Scientist: What surface does this minibinder cover on its target, a DUF7793 domain-containing protein from Chloroflexota?

The target sequence is MAYELEMRDDGILRMAFIGDMDQQDLEAFRQEFDPFLESATEAEPLRVLVDGSRSGKYTSGARKIFVDLYRSLKIGNVALVAAPRYSRVLVGFVLKATGRDNIHLFDSEEEGLAWLRGES

The starting binder is GEEEFKKKLKELAREGVALAAAFLEGNPDPEAVNKWLKYFKNPDVKKYLKDKLGLEEKEVLDYEDPPKYENPDDDKLFDLLVKVVEEVEKE

The two are predicted to dock like this:
């Protein structure tokens, strides 16, 4: 239903999706997200932390937007934190669809940030 | 036997992953959905999934002859795919 989006002081982009999400929700999210993506390059891609703890289910339209987003090589490593079962399996399908291995799962924000910083 | 049953479960999971990827990129072909759901007609597969997931036979059979997806946002089938693939790929 809602989302959070914040560029952190350490250069890691934090986001969260709260409740169930449809295509319209993700389209609104993309309008706020796209300027960050435009500022990134394949040489210096976005590092992303996703708080999955409040995530719900995603409609077909929302899932397509996520897959399209994660195909971009301007998206670098993504740490998915505290994801429920649905989200954990969905990530596996997204990685299969994109052919990438850039989304990793963590139990805590601290672990995810350490990995994104190259400290784990 | 048991080897044939395990082969059917692996096929179910493999085809399920391919179908799930199709859901993520668009609307899957209804014929592909029907083909995948035909695995549930195998009584050993059906029993396994009922035991592991608590699925009612009605829930599975509602997809045997799906109409064309008039609402491509039907997430019940995708949720079933997630549950089945996750369970079968456990050891």
């Amino acid at each position: 239903m809602a989302y959070e989006l914040e560029m952190r002081d350490d250069g890691i982009l934090r986001m969260a999706f709260i409740g169930d999400m449809d295509q319209q929700d993700l389209e609104a999210f993309r309008q706020e997200f796209d300027p960050f993506l435009e500022s990134a390059t394949e040489a210096e891609p976005l590092r992303v932390l996703v708080d999955g703890s409040r995530s719900g289910k995603y409609t077909s339209g929302a899932r397509k937007i996520f897959v399209d987003l994660y195909r971009s090589l301007k998206i670098g490593n993504v740490a998915l934190v505290a994801a429920p079962r649905y989200s954990r399996v969905l990530v596996g399908f997204v990685l299969k669809a994109t052919g990438r291995d850039n989304i990793h799962l963590f139990d805590s924000e601290e672990e995810g940030l350490a990995w994104l910083r190259g400290e784990s | 036997g048991e080897e044939e049953f395990k082969k059917k479960l692996k096929e179910l999971a493999r085809e399920g992953v391919a179908l799930a990827a199709a859901f993520l990129e668009g609307n899957p072909d209804p014929e592909a959905v029907n083909k995948w759901l035909k695995y549930f007609k195998n009584p050993d597969v059906k029993k396994y999934l009922k035991d592991k997931l608590g699925l009612e036979e009605k829930e599975v059979l509602d997809y045997e002859d799906p109409p064309k997806y008039e609402n491509p946002d039907d997430d019940k089938l995708f949720d079933l795919l997630v549950k089945v693939v996750e369970e079968v790929e456990k050891e």

Colleague: It covers a mostly helical face, where the target's V67, V89, L90, F93, V94 and A97 form a hydrophobic patch, accompanied by the basic K57, R63, R71, R85 and K96. The binder meets it with helices 1 and 5 and the loop leading into helix 5. Every structure and outcome here is computed, and none is measured. Each variant is compared with the reference, meaning the best design so far.

Scientist: What does A20→G do in the binder's helix 1?

Colleague: It is expected to help greatly, and the variant becomes the reference. A20 rests against the target's F93, whereas glycine hardly reaches it. Removing the methyl group may let the helix settle more comfortably around that large ring, though the contacts alone don't explain so big a gain.

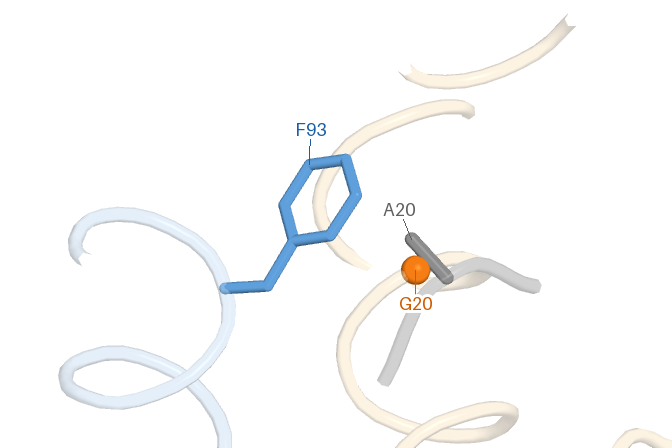
Binder mutation A20→G beside target F93, with the old side chain in gray, the new in orange and the target's residues in blue. Only one of the repeated predictions is pictured each time, with dashes for its possible hydrogen bonds; the description keeps to bonds found in a majority of the models.

Scientist: And V82→F, in helix 5?

Colleague: That is expected to hurt, so valine stays. Phenylalanine keeps valine's contacts with the target's Y86, V89 and F93 and adds L90, but the binder's D73 and D75 lose their hydrogen bonds to target S60. The ring may shift the binder enough to disturb that polar edge.

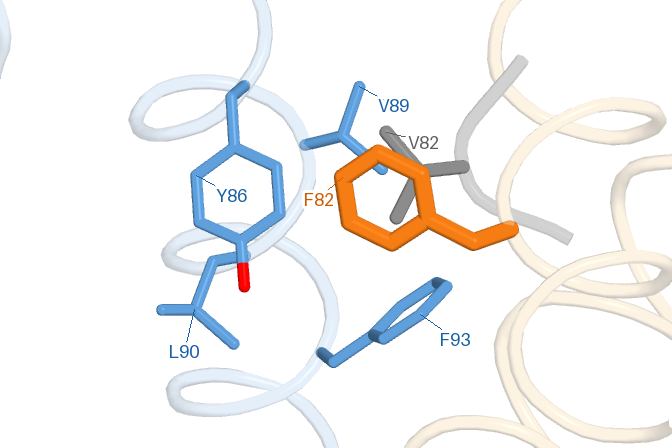
V82→F with the target's Y86, V89, L90 and F93.

Scientist: How does A21→L fare in helix 1?

Colleague: It is expected to hurt badly. A21 lies against the target's K96 and A97, and leucine also reaches F93. Elsewhere, binder D75 gains contact with target T59, but the binder's L24, E25 and V82 lose touch with the target's L90, A97 and F93, respectively. Binder K83 also approaches the similarly charged target K57. Leucine may be wedging the surfaces out of alignment.

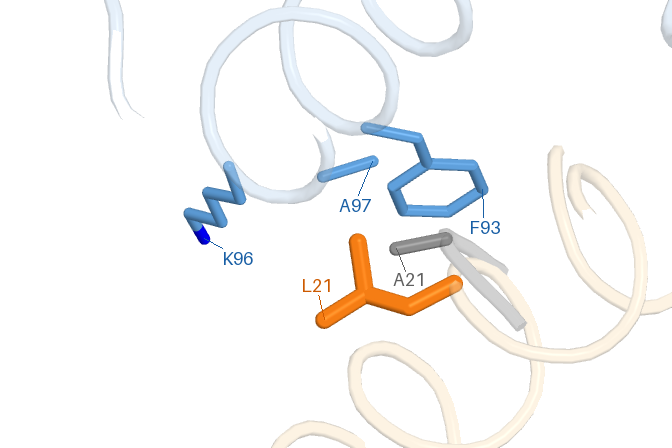
A21→L with the target's F93, K96 and A97.

Scientist: What about E86→G, in helix 5?

Colleague: This mutation is expected to help, and it joins G20 in the reference. E86 touches the target's R85 and V89 and forms a salt bridge with R85. Glycine only grazes them, while binder E87 takes over the bridge and binder K90 comes near R85's positive charge. Perhaps the arginine pairs more comfortably with the neighboring glutamate.

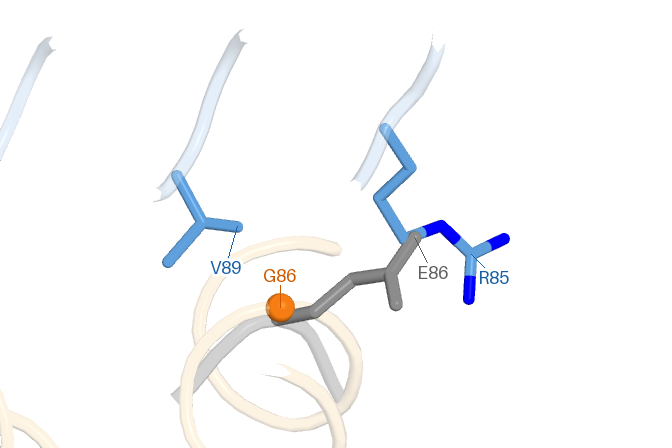
E86→G with the target's R85 and V89.

Scientist: Does V17→A change anything in helix 1?

Colleague: It is expected to make little difference, and V17 remains. Valine contacts the target's F93 and K96, while alanine keeps only F93. That suggests the K96 contact contributes little from this position.

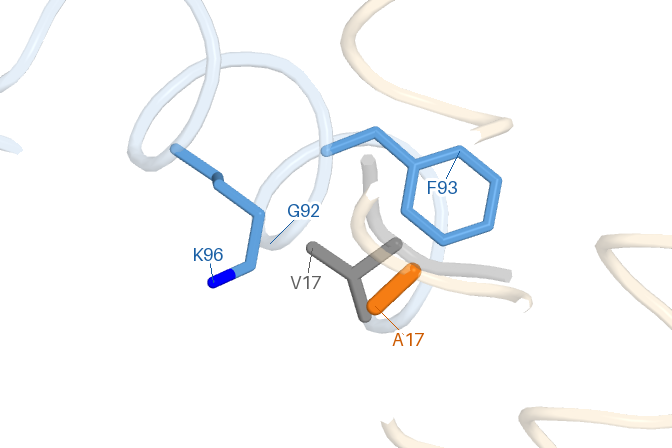
V17→A with the target's G92, F93 and K96.

Scientist: What happens with V17→D + F78→D?

Colleague: Together they are expected to hurt severely, and the binder can no longer be placed reliably. In the reference, V17 covers the target's F93 and K96, and F78, in helix 5, lies against its R63, L90 and F93. Burying carboxylates on that largely hydrophobic surface is probably costly, but the effect can't be assigned to either mutation alone.

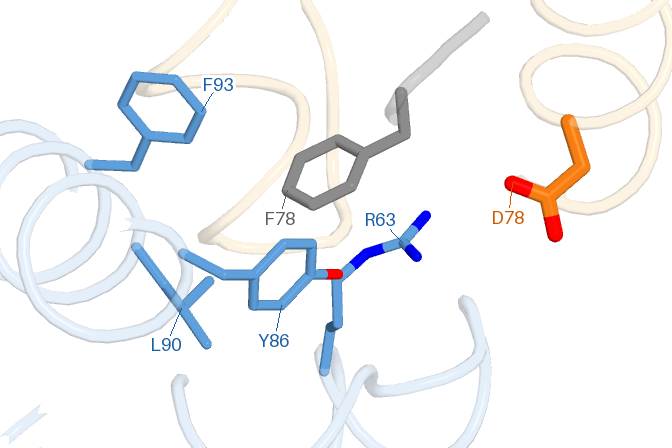
F78→D, with the variant overlaid on the earlier design's pose, beside the target's R63, Y86, L90 and F93.

Scientist: And D73→V, in the binder's loop?

Colleague: No real change is expected, so aspartate stays. D73 hydrogen-bonds to the target's S60 and forms a salt bridge with its K64, while valine simply leans on S60. Those polar links may add little because water competes for the same groups.

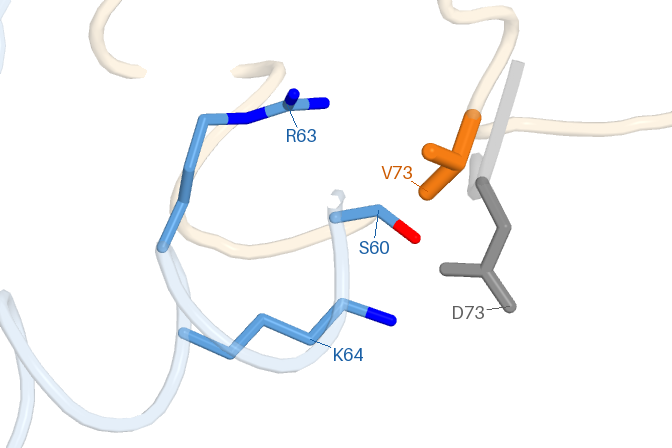
D73→V with the target's S60, R63 and K64.

Scientist: What does A21→N do?

Colleague: Asparagine is expected to hurt a great deal. It still touches the target's K96 and trades alanine's packing against A97 for a hydrogen bond to that residue's backbone. Meanwhile, binder V17 loses target K96 and binder E25 loses target A97. The new bond apparently fails to repay the disturbed packing and the cost of taking an amide out of water.

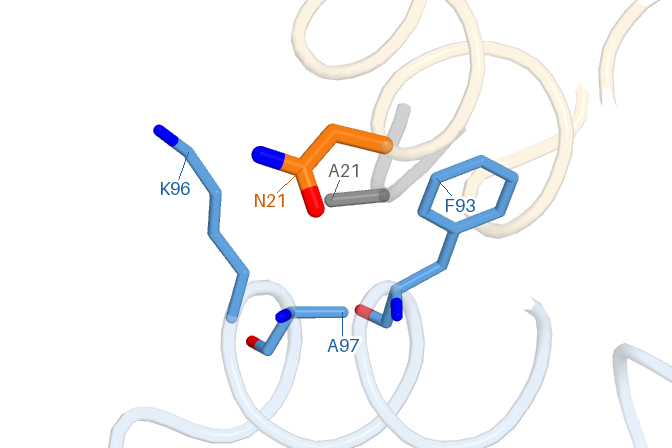
A21→N with the target's F93, K96 and A97.

Scientist: How about E25→W, further along helix 1?

Colleague: It is expected to hurt sharply. E25 forms a salt bridge with the target's R71 and rests on its A97. With tryptophan, the binder's placement is too uncertain to describe new contacts. The bulky ring may not fit there, but that is an inference.

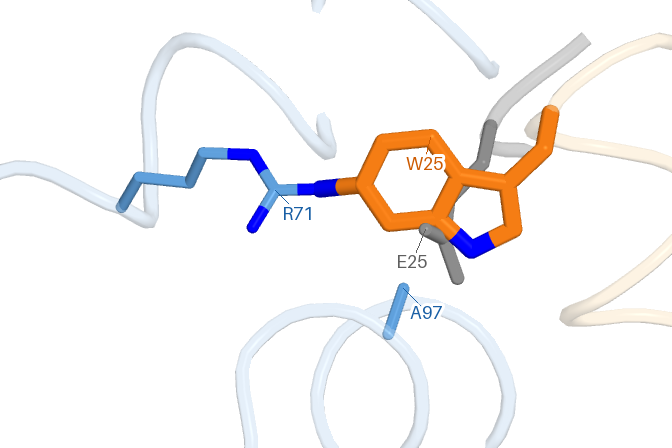
E25→W with the target's R71 and A97.

Scientist: And A21→L, now that the reference carries G86?

Colleague: Again it is expected to hurt badly. Leucine adds target F93 to alanine's contacts, and the binder's L24, E25 and V82 lose the same packing as before. Binder K83 again nears target K57. A new hydrogen bond from binder D79 to target Y86 seems insufficient to compensate.

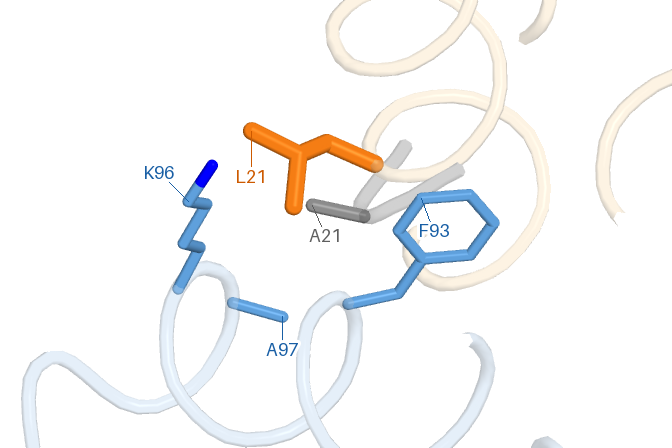
A21→L beside target residues F93, K96 and A97.

Scientist: What comes of V17→I?

Colleague: It is expected to neither help nor hurt, so the reference stands. Isoleucine touches the target's F93 and K96 just as valine does. Taken with the alanine variant, this suggests some freedom in the size of a nonpolar side chain here.

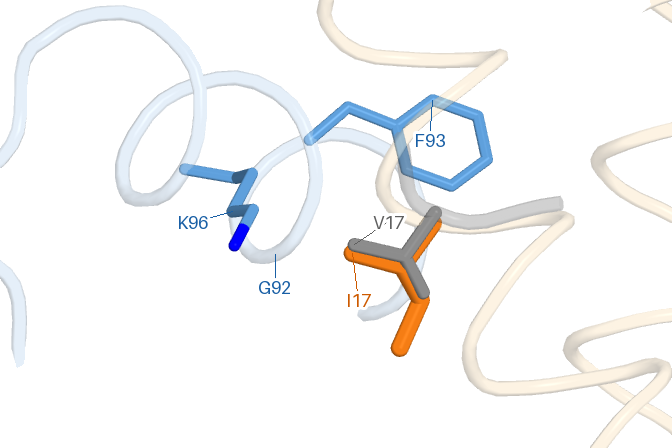
V17→I with the target's G92, F93 and K96.

Scientist: And V82→P?

Colleague: Proline is expected to hurt. Like valine, it contacts the target's Y86, V89 and F93, and binder K90 now rests on target R85, but the salt bridge from binder D79 to target K57 disappears. Proline lacks the backbone amide hydrogen that a helix uses for bonding, so it may distort helix 5.

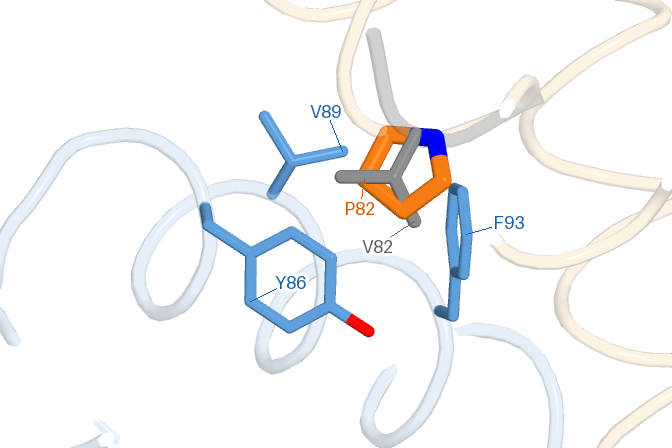
V82→P with the target's Y86, V89 and F93.

Scientist: How does E25→Q compare?

Colleague: The expected effect is neutral, and the reference keeps E25. Glutamine stays against the target's A97 and replaces the salt bridge to its R71 with a hydrogen bond. A negative charge therefore looks dispensable at this position.

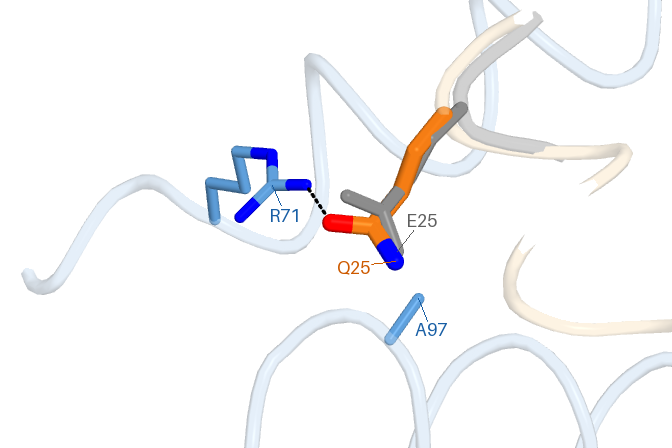
E25→Q with the target's R71 and A97.

Scientist: What about F78→Y + V82→L?

Colleague: The pair is expected to hurt. Y78 keeps the target's R63 and F93 but loses L90, and L82 keeps its V89 and F93 but loses Y86. Binder D75 also gives up its hydrogen bond to the backbone of target S60. Even conservative mutations seem able to spoil the fit of helix 5, though their separate shares are unknown.

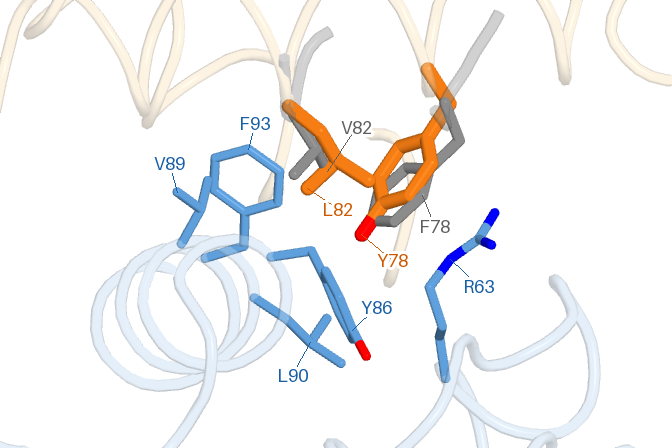
F78→Y + V82→L with the target's R63, Y86, V89, L90 and F93.

Scientist: And K90→Y, near the binder's C terminus?

Colleague: That is expected to leave things much as they are, so lysine is retained. Tyrosine removes a positive charge from beside the target's R85 but scarcely contacts it. Any repulsion from lysine is presumably mild.

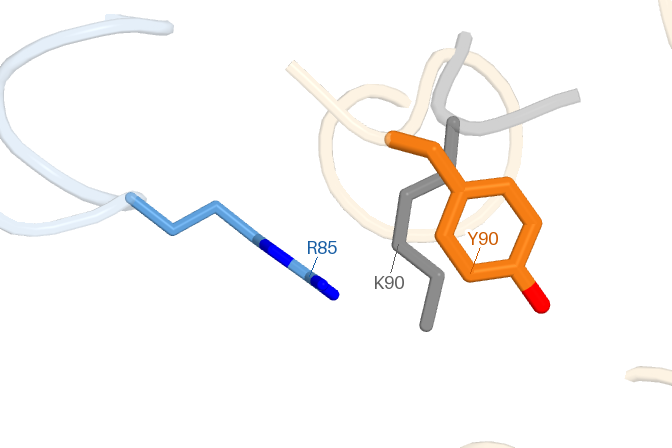
K90→Y with the target's R85.

Scientist: What does V82→W do?

Colleague: It is expected to hurt heavily. Tryptophan reaches the target's K57 as well as Y86, V89 and F93, and binder K90 gains packing against target R85. However, binder F78 loses target L90, and binder E87 loses its bridge to R85. As with phenylalanine, extra bulk seems to add local contact at the expense of the surrounding fit.

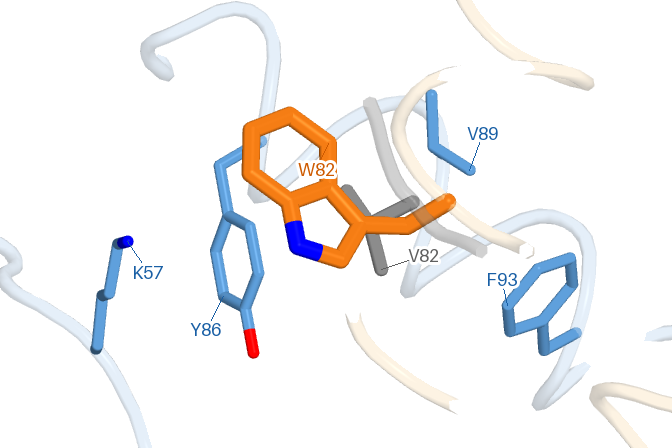
V82→W with the target's K57, Y86, V89 and F93.

Scientist: How about P72→N, in the loop?

Colleague: Essentially no effect is expected, and proline stays. P72 only brushes the target's S60, and asparagine makes no consistent contact, so there seems little to gain or lose.

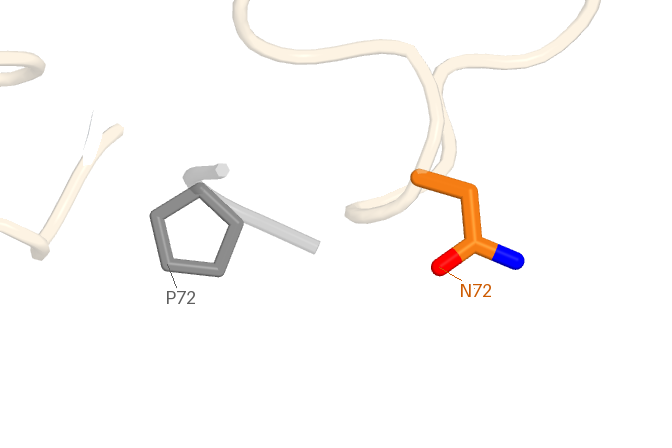
P72→N, with the old binder overlaid on the new pose and no target residue near enough to draw.

Scientist: And A21→V + E25→K?

Colleague: This pair is expected to help, and it becomes the reference. V21 adds the target's F93 to alanine's contacts with K96 and A97. K25 gives up the bridge to target R71 but stays against A97. Binder L24 gains target A97, and binder D79 gains packing and a hydrogen bond with target Y86, although binder V82 loses F93. Unlike the leucine variants, this one reaches F93 from position 21 while binder L24 stays on target L90. Valine's shorter reach might explain that, but neither mutation appears alone, so the credit belongs to the pair.

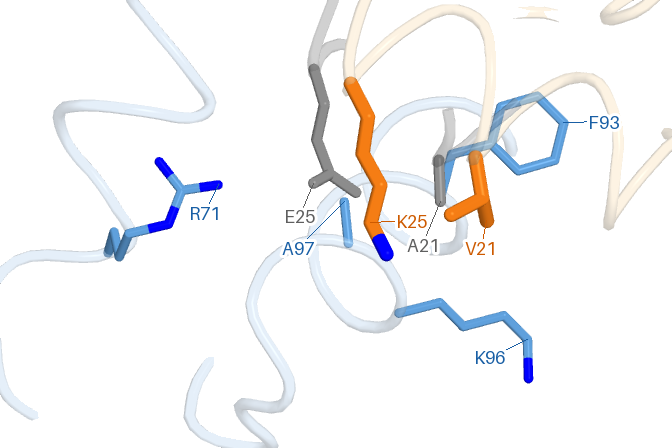
A21→V + E25→K with the target's R71, F93, K96 and A97.

Scientist: Which design comes out best overall?

Colleague: The one carrying A20→G + A21→V + E25→K + E86→G. It is predicted to be far better than the start, and its interface is modelled with confidence.

Its sequence is GEEEFKKKLKELAREGVALGVAFLKGNPDPEAVNKWLKYFKNPDVKKYLKDKLGLEEKEVLDYEDPPKYENPDDDKLFDLLVKVVGEVEKE

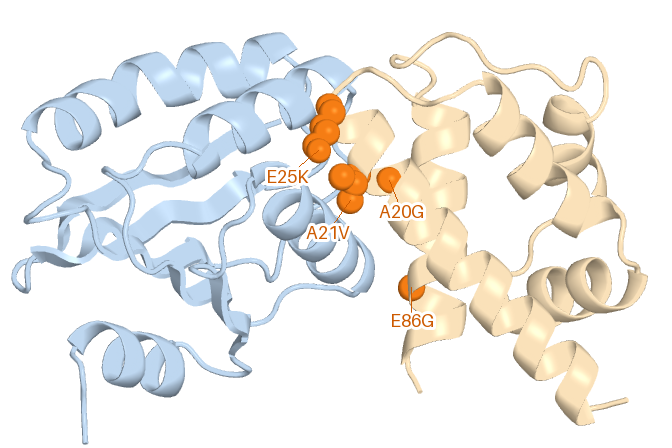
The whole final complex, with the target in pale blue, the binder in pale orange and side chains that differ from the start as orange spheres.

Scientist: So what does this target want from a binder?

Colleague: The predictions favor a closely fitted nonpolar surface around the target's F93, supplied by the binder's V17, V21 and L24 in helix 1 and F78, V82 and V85 in helix 5. Around it, the binder's acidic D75, D79 and E87 pair with the target's R63, K57 and R85, respectively. The case for those acids, L24 and V85 rests on modelled contacts alone, since no variant changes them.

On the binder, the predictions favor glycine at 20 and 86, valine at 21 together with lysine at 25, and keeping phenylalanine at 78 and valine at 82. Position 17 accepts alanine, valine or isoleucine, and the mutations at 72, 73 and 90 matter little. The choices predicted to hurt are leucine or asparagine at 21, tryptophan at 25, aromatics or proline at 82, aspartates at 17 and 78 together, and Y78 with L82. Above all, the predictions favor side chains that preserve their neighbors' packing, since an added contact often comes with losses elsewhere.